Shaping a nanobody to a cyanobacterial excisionase

A surface that mixes acidic, basic and hydrophobic residues poses a chemical problem: a binder must cover the greasy parts without stranding polar groups that lose their water. The target here, an excisionase from Cyanophyceae, presents such a surface on its loops and a short stretch of strand. All structures and binding effects below are computed, with a model judging each interface, and none is measured.

Target sequence: MKTSPQLVTISEASRLLGSGYSRRSILRRVDSGEWREGFEWIDDRRAGAANRQIKINLTAVNEWRVKPAAKR

Starting nanobody: EVQLQASGGGLVQAGGSLRLSCAASGRTSGIYVMAWFRQAPGKEREFVTAINLYTGRTSYTDSVKGRFTISRDNAKNTVYLEMNSLKPEDTAVYYCATTSGGLDRNGRIGELYAYWGQGTQVTVSS

The predicted pose of the binder on its target:
């Protein structure tokens, strides 16, 4: 079964996840390590680029969201 | 077009150490994240660790922090997983994986990790 994992921009992730997931809140989770690089998000920059290109893995984030808070 | 070969597994007593390797071959120029996953019998495959090949940044699942270390040798297109203080619950087939090297047709990657190795068995006896 092919269910595409959704790698989306931070803006798209904010819109799709709704309340509590402003751009600022998403960046905080990325920067703090609460969301793990390589799983909940990736840096999809071109080789040699100076600036990061954050993409959010909505499938992984939705798995994270259903965990009890003590296990996140 | 990318082939991954994981190796270095084995049988070890609790408290012991192992070093896994994952060598990439084929069209490796576009890979930028390599990761280790593991799957114990009767359980779902779970994320263990990843390294960003451009920046060197690493991440770890909580259960392995402080015990496992991922590293890279970009000249050899190889990543390593140093596993220390092994516990019986670390018993699993360990798989390395890498991304497809770009966005899909709609700005989404169908599966975050498109290429997977065959895996290497790690067994930790008590």
């Amino acid at each position: 079964m092919k269910t595409s994992p959704q790698l989306v921009t931070i803006s798209e992730a904010s819109r799709l996840l709704g309340s509590g997931y402003s751009r600022r809140s998403i960046l905080r989770r990325v920067d703090s390590g609460e969301w793990r690089e390589g799983f909940e998000w990736i840096d999809d920059r071109r080789a040699g680029a100076a600036n990061r290109q954050i993409k959010i893995n909505l499938t992984a984030v939705n798995e994270w969201r259903v965990k009890p808070a003590a296990k996140r | 077009e990318v082939q991954l070969q994981a190796s270095g597994g084995g049988l070890v007593q609790a408290g012991g150490s192992l070093r896994l390797s994952c060598a990439a071959s084929g069209r490796t120029s576009g890979i930028y994240v390599m990761a280790w996953f593991r799957q114990a019998p009767g359980k779902e495959r779970e994320f263990v660790t990843a390294i960003n090949l451009y920046t060197g940044r690493t991440s770890y699942t909580d259960s392995v922090k402080g015990r496992f270390t991922i590293s890279r040798d970009n000249a050899k297109n190889t990543v390593y997983l140093e596993m220390n203080s092994l516990k019986p619950e670390d018993t699993a087939v360990y798989y390395c994986a890498t991304t497809s090297g770009g966005l899909d047709r709609n700005g989404r990657i169908g599966e975050l990790y498109a290429y997977w190795g065959q895996g290497t068995q790690v067994t930790v006896s008590s």

Residues are numbered sequentially along each chain, not by an antibody scheme. Every swap is in the binder, and each trial is built on and compared with the best design so far, the incumbent.

Trial 1 is Ser59Arg/Arg108Gly. In CDR2, Ser59 lies against target Arg36 and Glu37 and hydrogen-bonds to the Glu37 backbone; in CDR3, Arg108 only grazes target Pro5 and Leu7. Predicted affinity is far lower, and the starting design stays. The variant has no reliable pose. A long cation may fit poorly beside target Arg36, although the new glycine could also loosen CDR3.

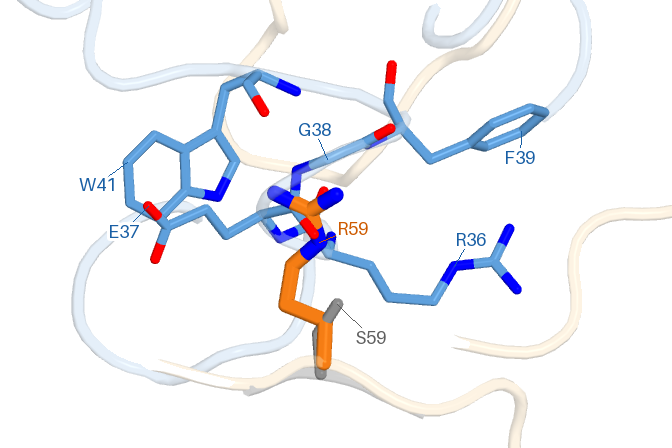
Ser59Arg superimposed on the earlier pose near target Arg36, Glu37 and Gly38, with the old side chain gray, the new one orange and target residues blue. These views use one predicted model apiece and draw its polar contacts as dashes; only those that persist from model to model count as bonds in the text.

Trial 2 makes one CDR3 swap, Gly102Ser, at a position with no steady target contact. It is predicted to stabilize the complex and joins the incumbent. The serine makes no steady contact either, so the interface offers no explanation; it may restrict the loop's flexibility.

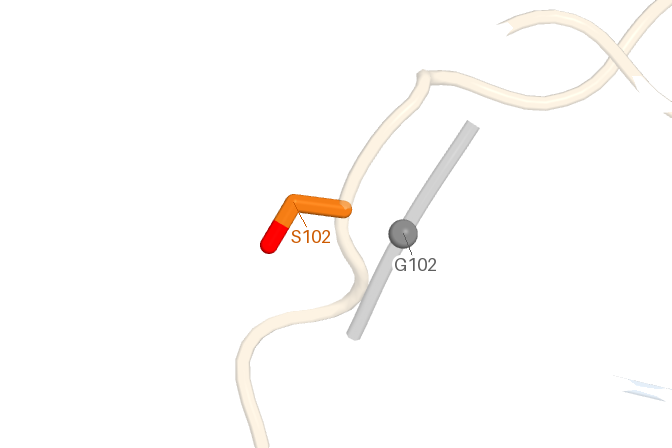
Gly102Ser, with no target residue near enough to draw.

Trial 3 is Val33Tyr/Asn106Asp. Val33, in CDR1, brushes target Gly38 and Ile42, while Asn106, in CDR3, has no lasting partner. The pair is superior by the score, and both are kept. Tyr33 packs against target Glu37, Gly38 and Ile42 and hydrogen-bonds to Glu37 and the Asp43 backbone, though binder Tyr54 loses contact with target Ala47. Asp106 remains unengaged. Tyrosine, with a ring for packing and a hydroxyl for polar partners, is the likelier contributor, but this trial cannot separate the two.

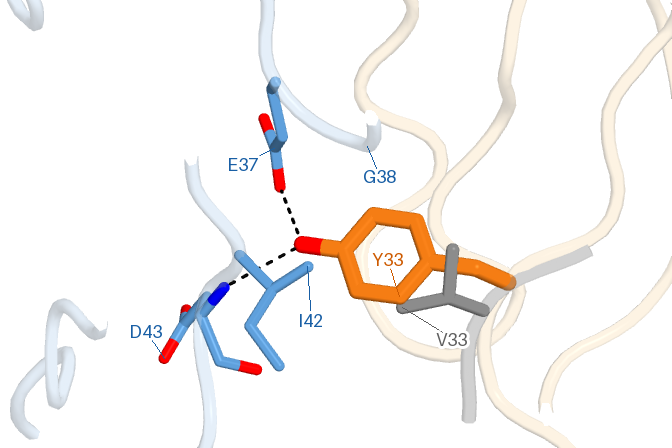
Val33Tyr among target Glu37, Gly38, Ile42 and Asp43.

Trial 4 combines Ile31Thr/Tyr32Gly/Asp104Leu/Leu112Ile. In CDR1, Ile31 has no steady contact and Tyr32 rests on target Asp43 and Asp44. In CDR3, Asp104 is unengaged and Leu112 covers target Leu7 and Ile42. Predicted affinity is higher, and all four carry forward. Thr31 reaches target Ala47, Gly32 gives up the tyrosine's contacts, and Tyr54 now meets target Arg45. Leu104 and Ile112 both pack on target Leu7 and Ile42, with Ile112 adding Asn57. Better coverage of this hydrophobic patch is a plausible cause, but no single swap can take the credit.

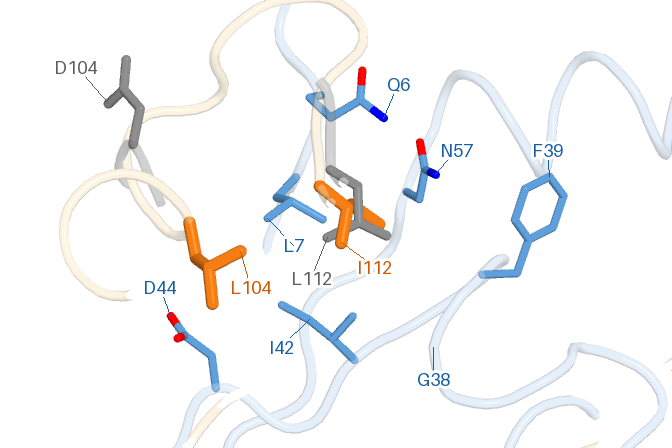
Leu112Ile and Asp104Leu near target Leu7, Ile42 and Asn57.

Trial 5 tests Ser59Arg/Gly107Leu. Ser59 touches target Glu37 and bonds to its backbone, and Gly107, in CDR3, skims target Pro5. The combination is predicted to destabilize the complex and is dropped. Arg59 packs on target Gly33, Arg36 and Glu37, trading the Glu37 backbone bond for one to Gly33. Leu107 still only skims Pro5. Both variants with Arg59 fare poorly, which suggests that the compact serine suits this spot, though neither isolates the swap.

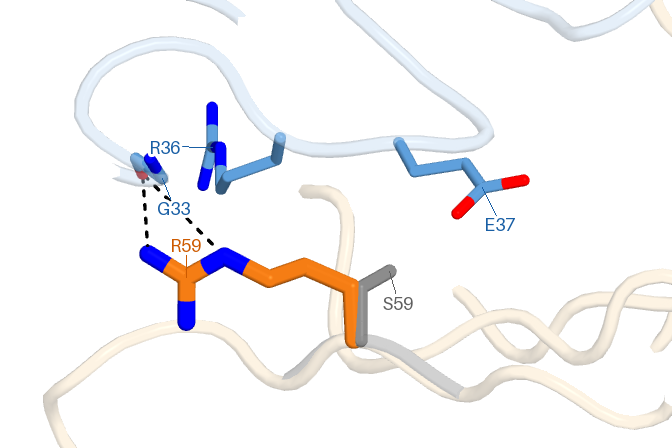
Ser59Arg beside target Gly33, Arg36 and Glu37.

Trial 6 is Tyr33Thr/Asn52Leu/Arg108Gly/Tyr113Phe. Tyr33 and the CDR2 residue Asn52 both hydrogen-bond to target Glu37, Arg108 has no steady contact, and Tyr113, in CDR3, rests on target Gly38 and bonds to its backbone. The set is predicted to be severely damaging and is discarded. No dependable pose emerges. Removing three hydrogen-bonding groups around two adjacent target residues is probably too costly, but the blame cannot be divided.

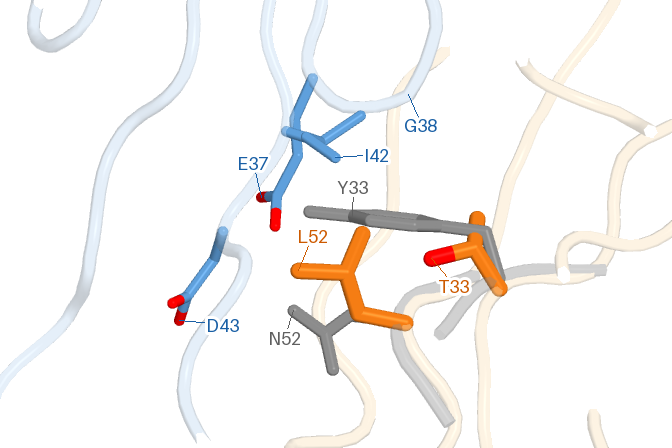
Tyr33Thr and Asn52Leu superimposed on the earlier pose, near target Glu37, Gly38, Ile42 and Asp43.

Trial 7 pairs Tyr33Val/Gly110Pro, replacing the tyrosine that bridges target Glu37 and Asp43 and a CDR3 glycine without steady contacts. The variant is far inferior by the score, so the incumbent stands. The model cannot place it with confidence. Valine cannot supply the tyrosine's bonds, and proline may force an unsuitable shape on CDR3.

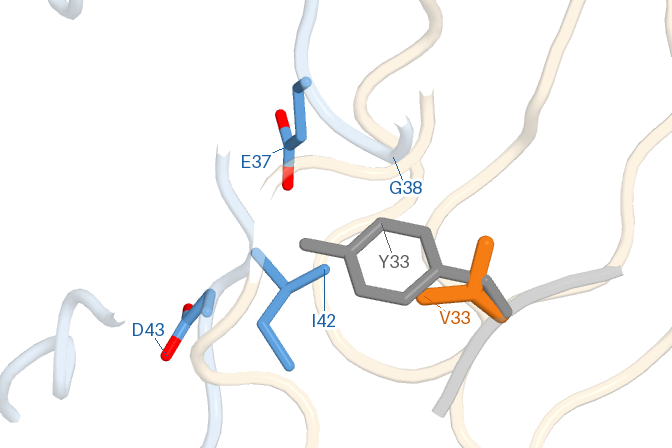
Tyr33Val superimposed on the earlier pose, near target Glu37, Gly38, Ile42 and Asp43.

Trial 8, Tyr33Val/Ile109Asn, replaces the same tyrosine along with a CDR3 isoleucine that grazes target Ser4. Predicted affinity is lower, and neither swap is kept. Val33 packs only on target Ile42, while Asn109 still grazes Ser4. Binder Asn52 gains a bond to target Asp43 and Phe47 meets target Gly38, but Thr31 leaves target Ala47, and Arg57 loses its salt bridge to target Glu37 and sits near the like charge of target Arg52. Weaker engagement of Glu37 is the likely cost.

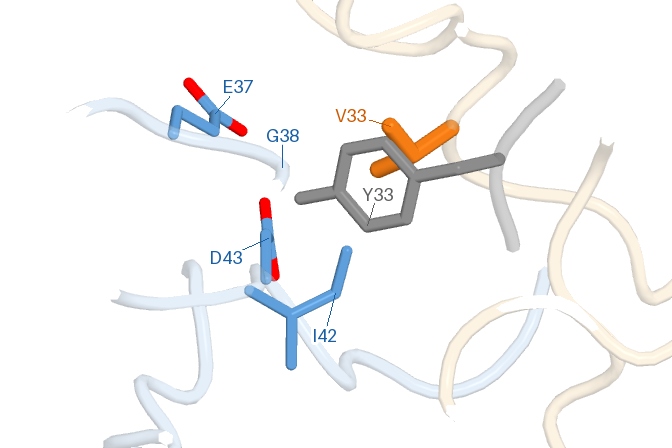
Tyr33Val with target Glu37, Gly38, Ile42 and Asp43.

Trial 9 is Tyr33Phe alone, which removes just the hydroxyl that bonds to target Glu37 and the Asp43 backbone. This is predicted to destabilize the complex greatly, and tyrosine stays. Phe33 still packs on target Glu37, Gly38 and Ile42, but both hydrogen bonds vanish. The comparison isolates the hydroxyl: the ring alone probably shields polar target groups from water while offering them nothing in return.

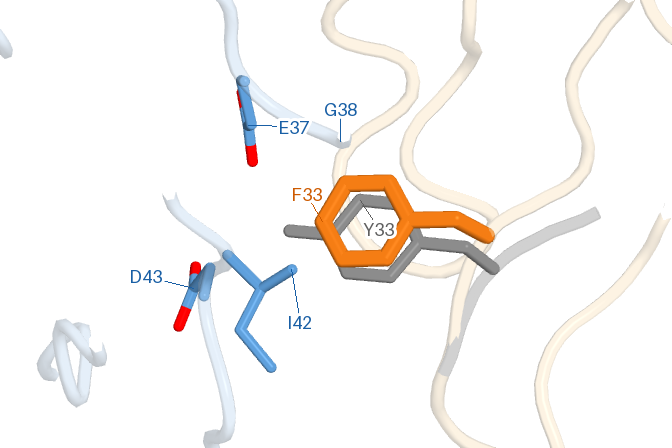
Tyr33Phe against target Glu37, Gly38, Ile42 and Asp43.

Trial 10 is Tyr33Gly/Leu104Met, stripping the side chain from the Glu37 site and changing the leucine on target Leu7 and Ile42. The result is inferior by the score and is set aside. Gly33 makes no steady contact, and Met104 touches target Leu7 and Lys55. Thr31 loses target Ala47, while Ile109 gains target Gln6 and Asn52 again bonds to target Asp43. A small residue at 33 may leave room for this partial compensation, which could explain a milder loss than with phenylalanine.

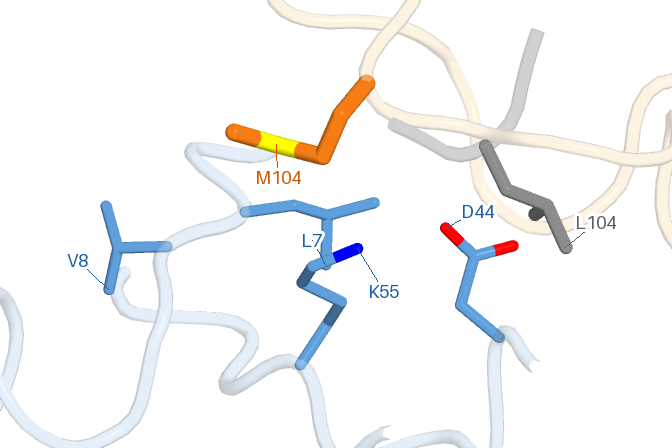
Leu104Met near target Leu7, Asp44 and Lys55, with the old binder overlaid on the new pose.

Trial 11 introduces Leu104Ser/Gly110Ser. Leu104 covers target Leu7 and Ile42, whereas Gly110 has no steady partner. The swaps are predicted to be tolerated but bring no gain, so the incumbent remains. Neither serine holds a contact. The leucine's packing thus appears dispensable, perhaps because Ile112 covers the same patch.

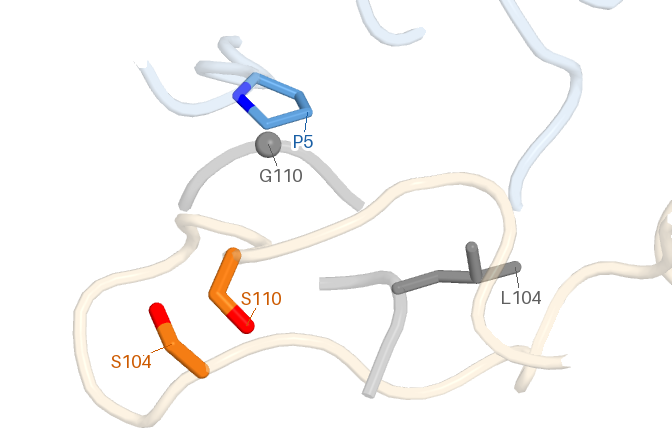
Leu104Ser and Gly110Ser with target Pro5, the old binder overlaid on the new pose.

Trial 12 is Gly107Tyr, at the glycine that skims target Pro5. Predicted affinity is essentially unchanged, and the swap is not adopted. Tyr107 packs on target Leu7 and forms a backbone-to-backbone hydrogen bond with it. The added contacts do not explain the flat result; ordering a flexible edge may cost as much as it returns.

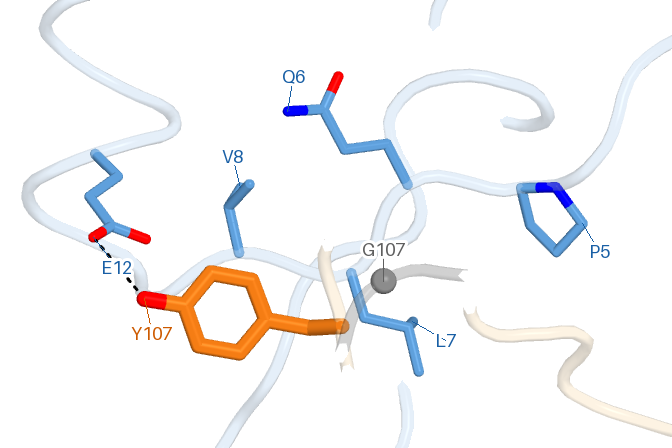
Gly107Tyr beside target Pro5, Gln6 and Leu7.

Trial 13 combines Thr55Ser/Arg57Lys/Gly107Lys/Arg108Tyr. In CDR2, Thr55 lightly touches target Asp43 and Arg45, and Arg57 forms a salt bridge with target Glu37. Gly107 skims target Pro5, and Arg108 is unengaged. The variant is level with the incumbent by the score and does not replace it. Ser55 loses contact and Lys57 only brushes Glu37. Meanwhile Lys107 packs on target Pro5 and pairs its backbone with Gln6 and Leu7, and Tyr108 rests on target Ser4 and Pro5. Gains and losses may cancel, or each may matter little.

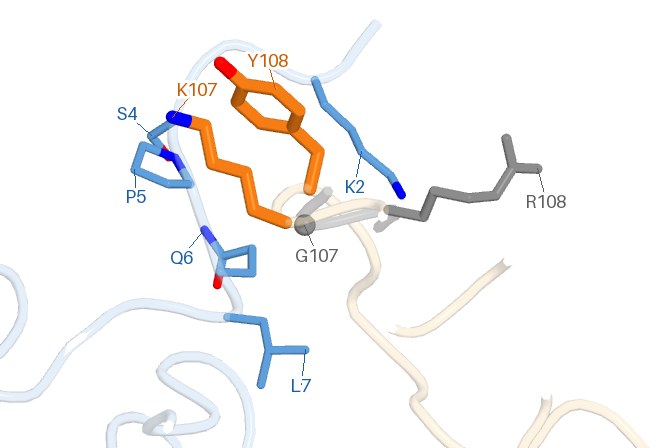
Gly107Lys and Arg108Tyr along target Ser4, Pro5, Gln6 and Leu7.

Trial 14 makes the single swap Ile109Thr, where isoleucine grazes target Ser4. It is predicted to be neutral, and isoleucine is retained. Thr109 makes only glancing contact with target Gln6 and Leu7, so the position seems too peripheral for this change in polarity to matter.

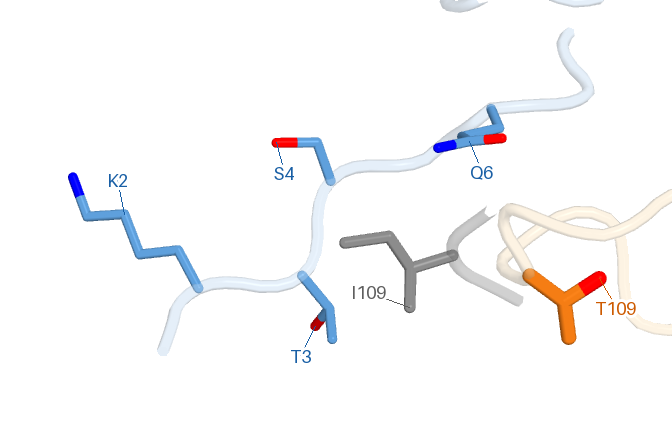
Ile109Thr near target Thr3, Ser4 and Gln6.

Trial 15 is Leu104Val/Ile109Phe, shrinking the residue on target Leu7 and Ile42 and enlarging the one near target Ser4. Predicted affinity stays about the same, as does the choice of incumbent. Val104 shifts to target Asp44, and Phe109 packs on target Gln6. This part of CDR3 apparently accepts several arrangements.

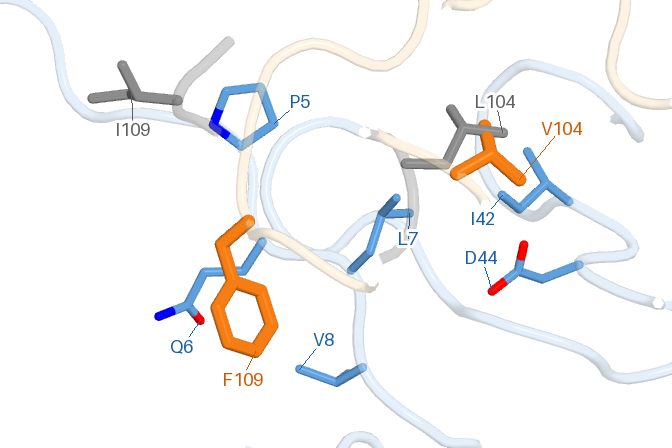
Ile109Phe and Leu104Val near target Gln6, Leu7, Ile42 and Asp44, with the old binder overlaid on the new pose.

Trial 16 is Leu104Tyr/Arg105Met. Leu104 sits on target Leu7 and Ile42, and its neighbor Arg105 lies close to the like charge of target Arg46. The pair is predicted to be tolerated, without advantage, and is not kept. Tyr104 just reaches target Asp44, and Met105 has no steady contact. Any repulsion relieved is presumably small or offset by lost packing.

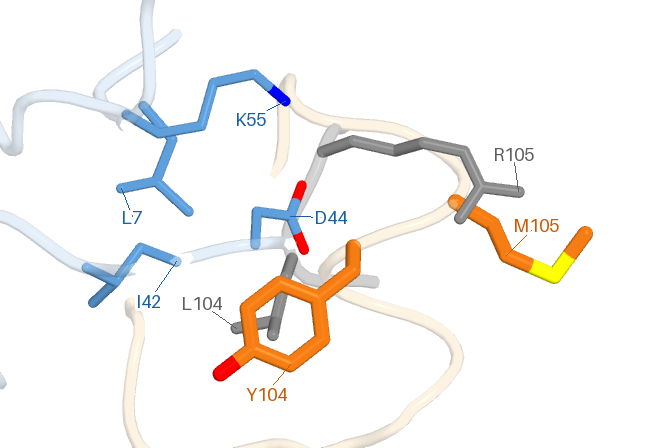
Leu104Tyr and Arg105Met near target Leu7, Ile42, Asp44 and Lys55.

The best design is the one from trial 4, carrying Ile31Thr/Tyr32Gly/Val33Tyr/Gly102Ser/Asp104Leu/Asn106Asp/Leu112Ile. Its interface is modelled with confidence, and its predicted affinity is far higher than that of the start.

Final nanobody: EVQLQASGGGLVQAGGSLRLSCAASGRTSGTGYMAWFRQAPGKEREFVTAINLYTGRTSYTDSVKGRFTISRDNAKNTVYLEMNSLKPEDTAVYYCATTSGSLLRDGRIGEIYAYWGQGTQVTVSS

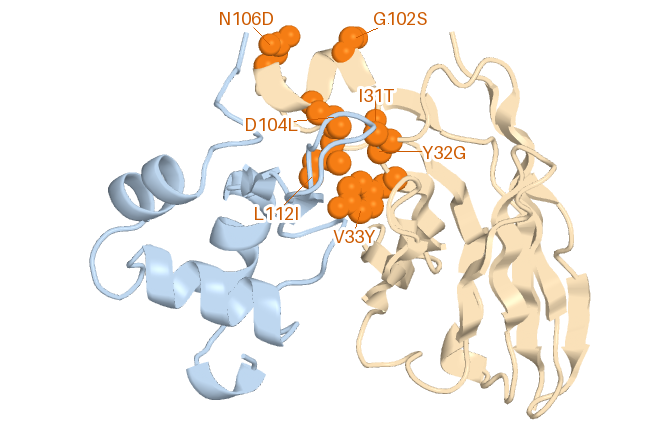
The whole final complex, with the target pale blue, the binder pale orange and the side chains that differ from the start as orange spheres.

The predictions favor a binder that surrounds target Glu37 and Gly38 with polar partners. The firmest requirement is tyrosine at binder position 33, packing on target Ile42 while bonding to Glu37 and the Asp43 backbone. Asn52, a compact Ser59 and the cation of Arg57 also engage Glu37, and Tyr113 bonds to the Gly38 backbone, although their separate contributions are untested.

Around this center, the favored design sets framework Phe37 and Phe47 on target Phe39, bonds Thr61 to target Arg36, and places aliphatic Ile112 over target Leu7 and Ile42. Thr31 and Tyr54 meet the target loop around Ala47. Binder positions 104, 107 and 109 accept varied side chains, and extra contacts with the target's N-terminal segment bring no net predicted gain. Above all, the predictions argue against losing the hydroxyl at binder position 33. With less certainty, since these swaps never appear alone, they also disfavor arginine at 59, glycine at 108 and proline at 110.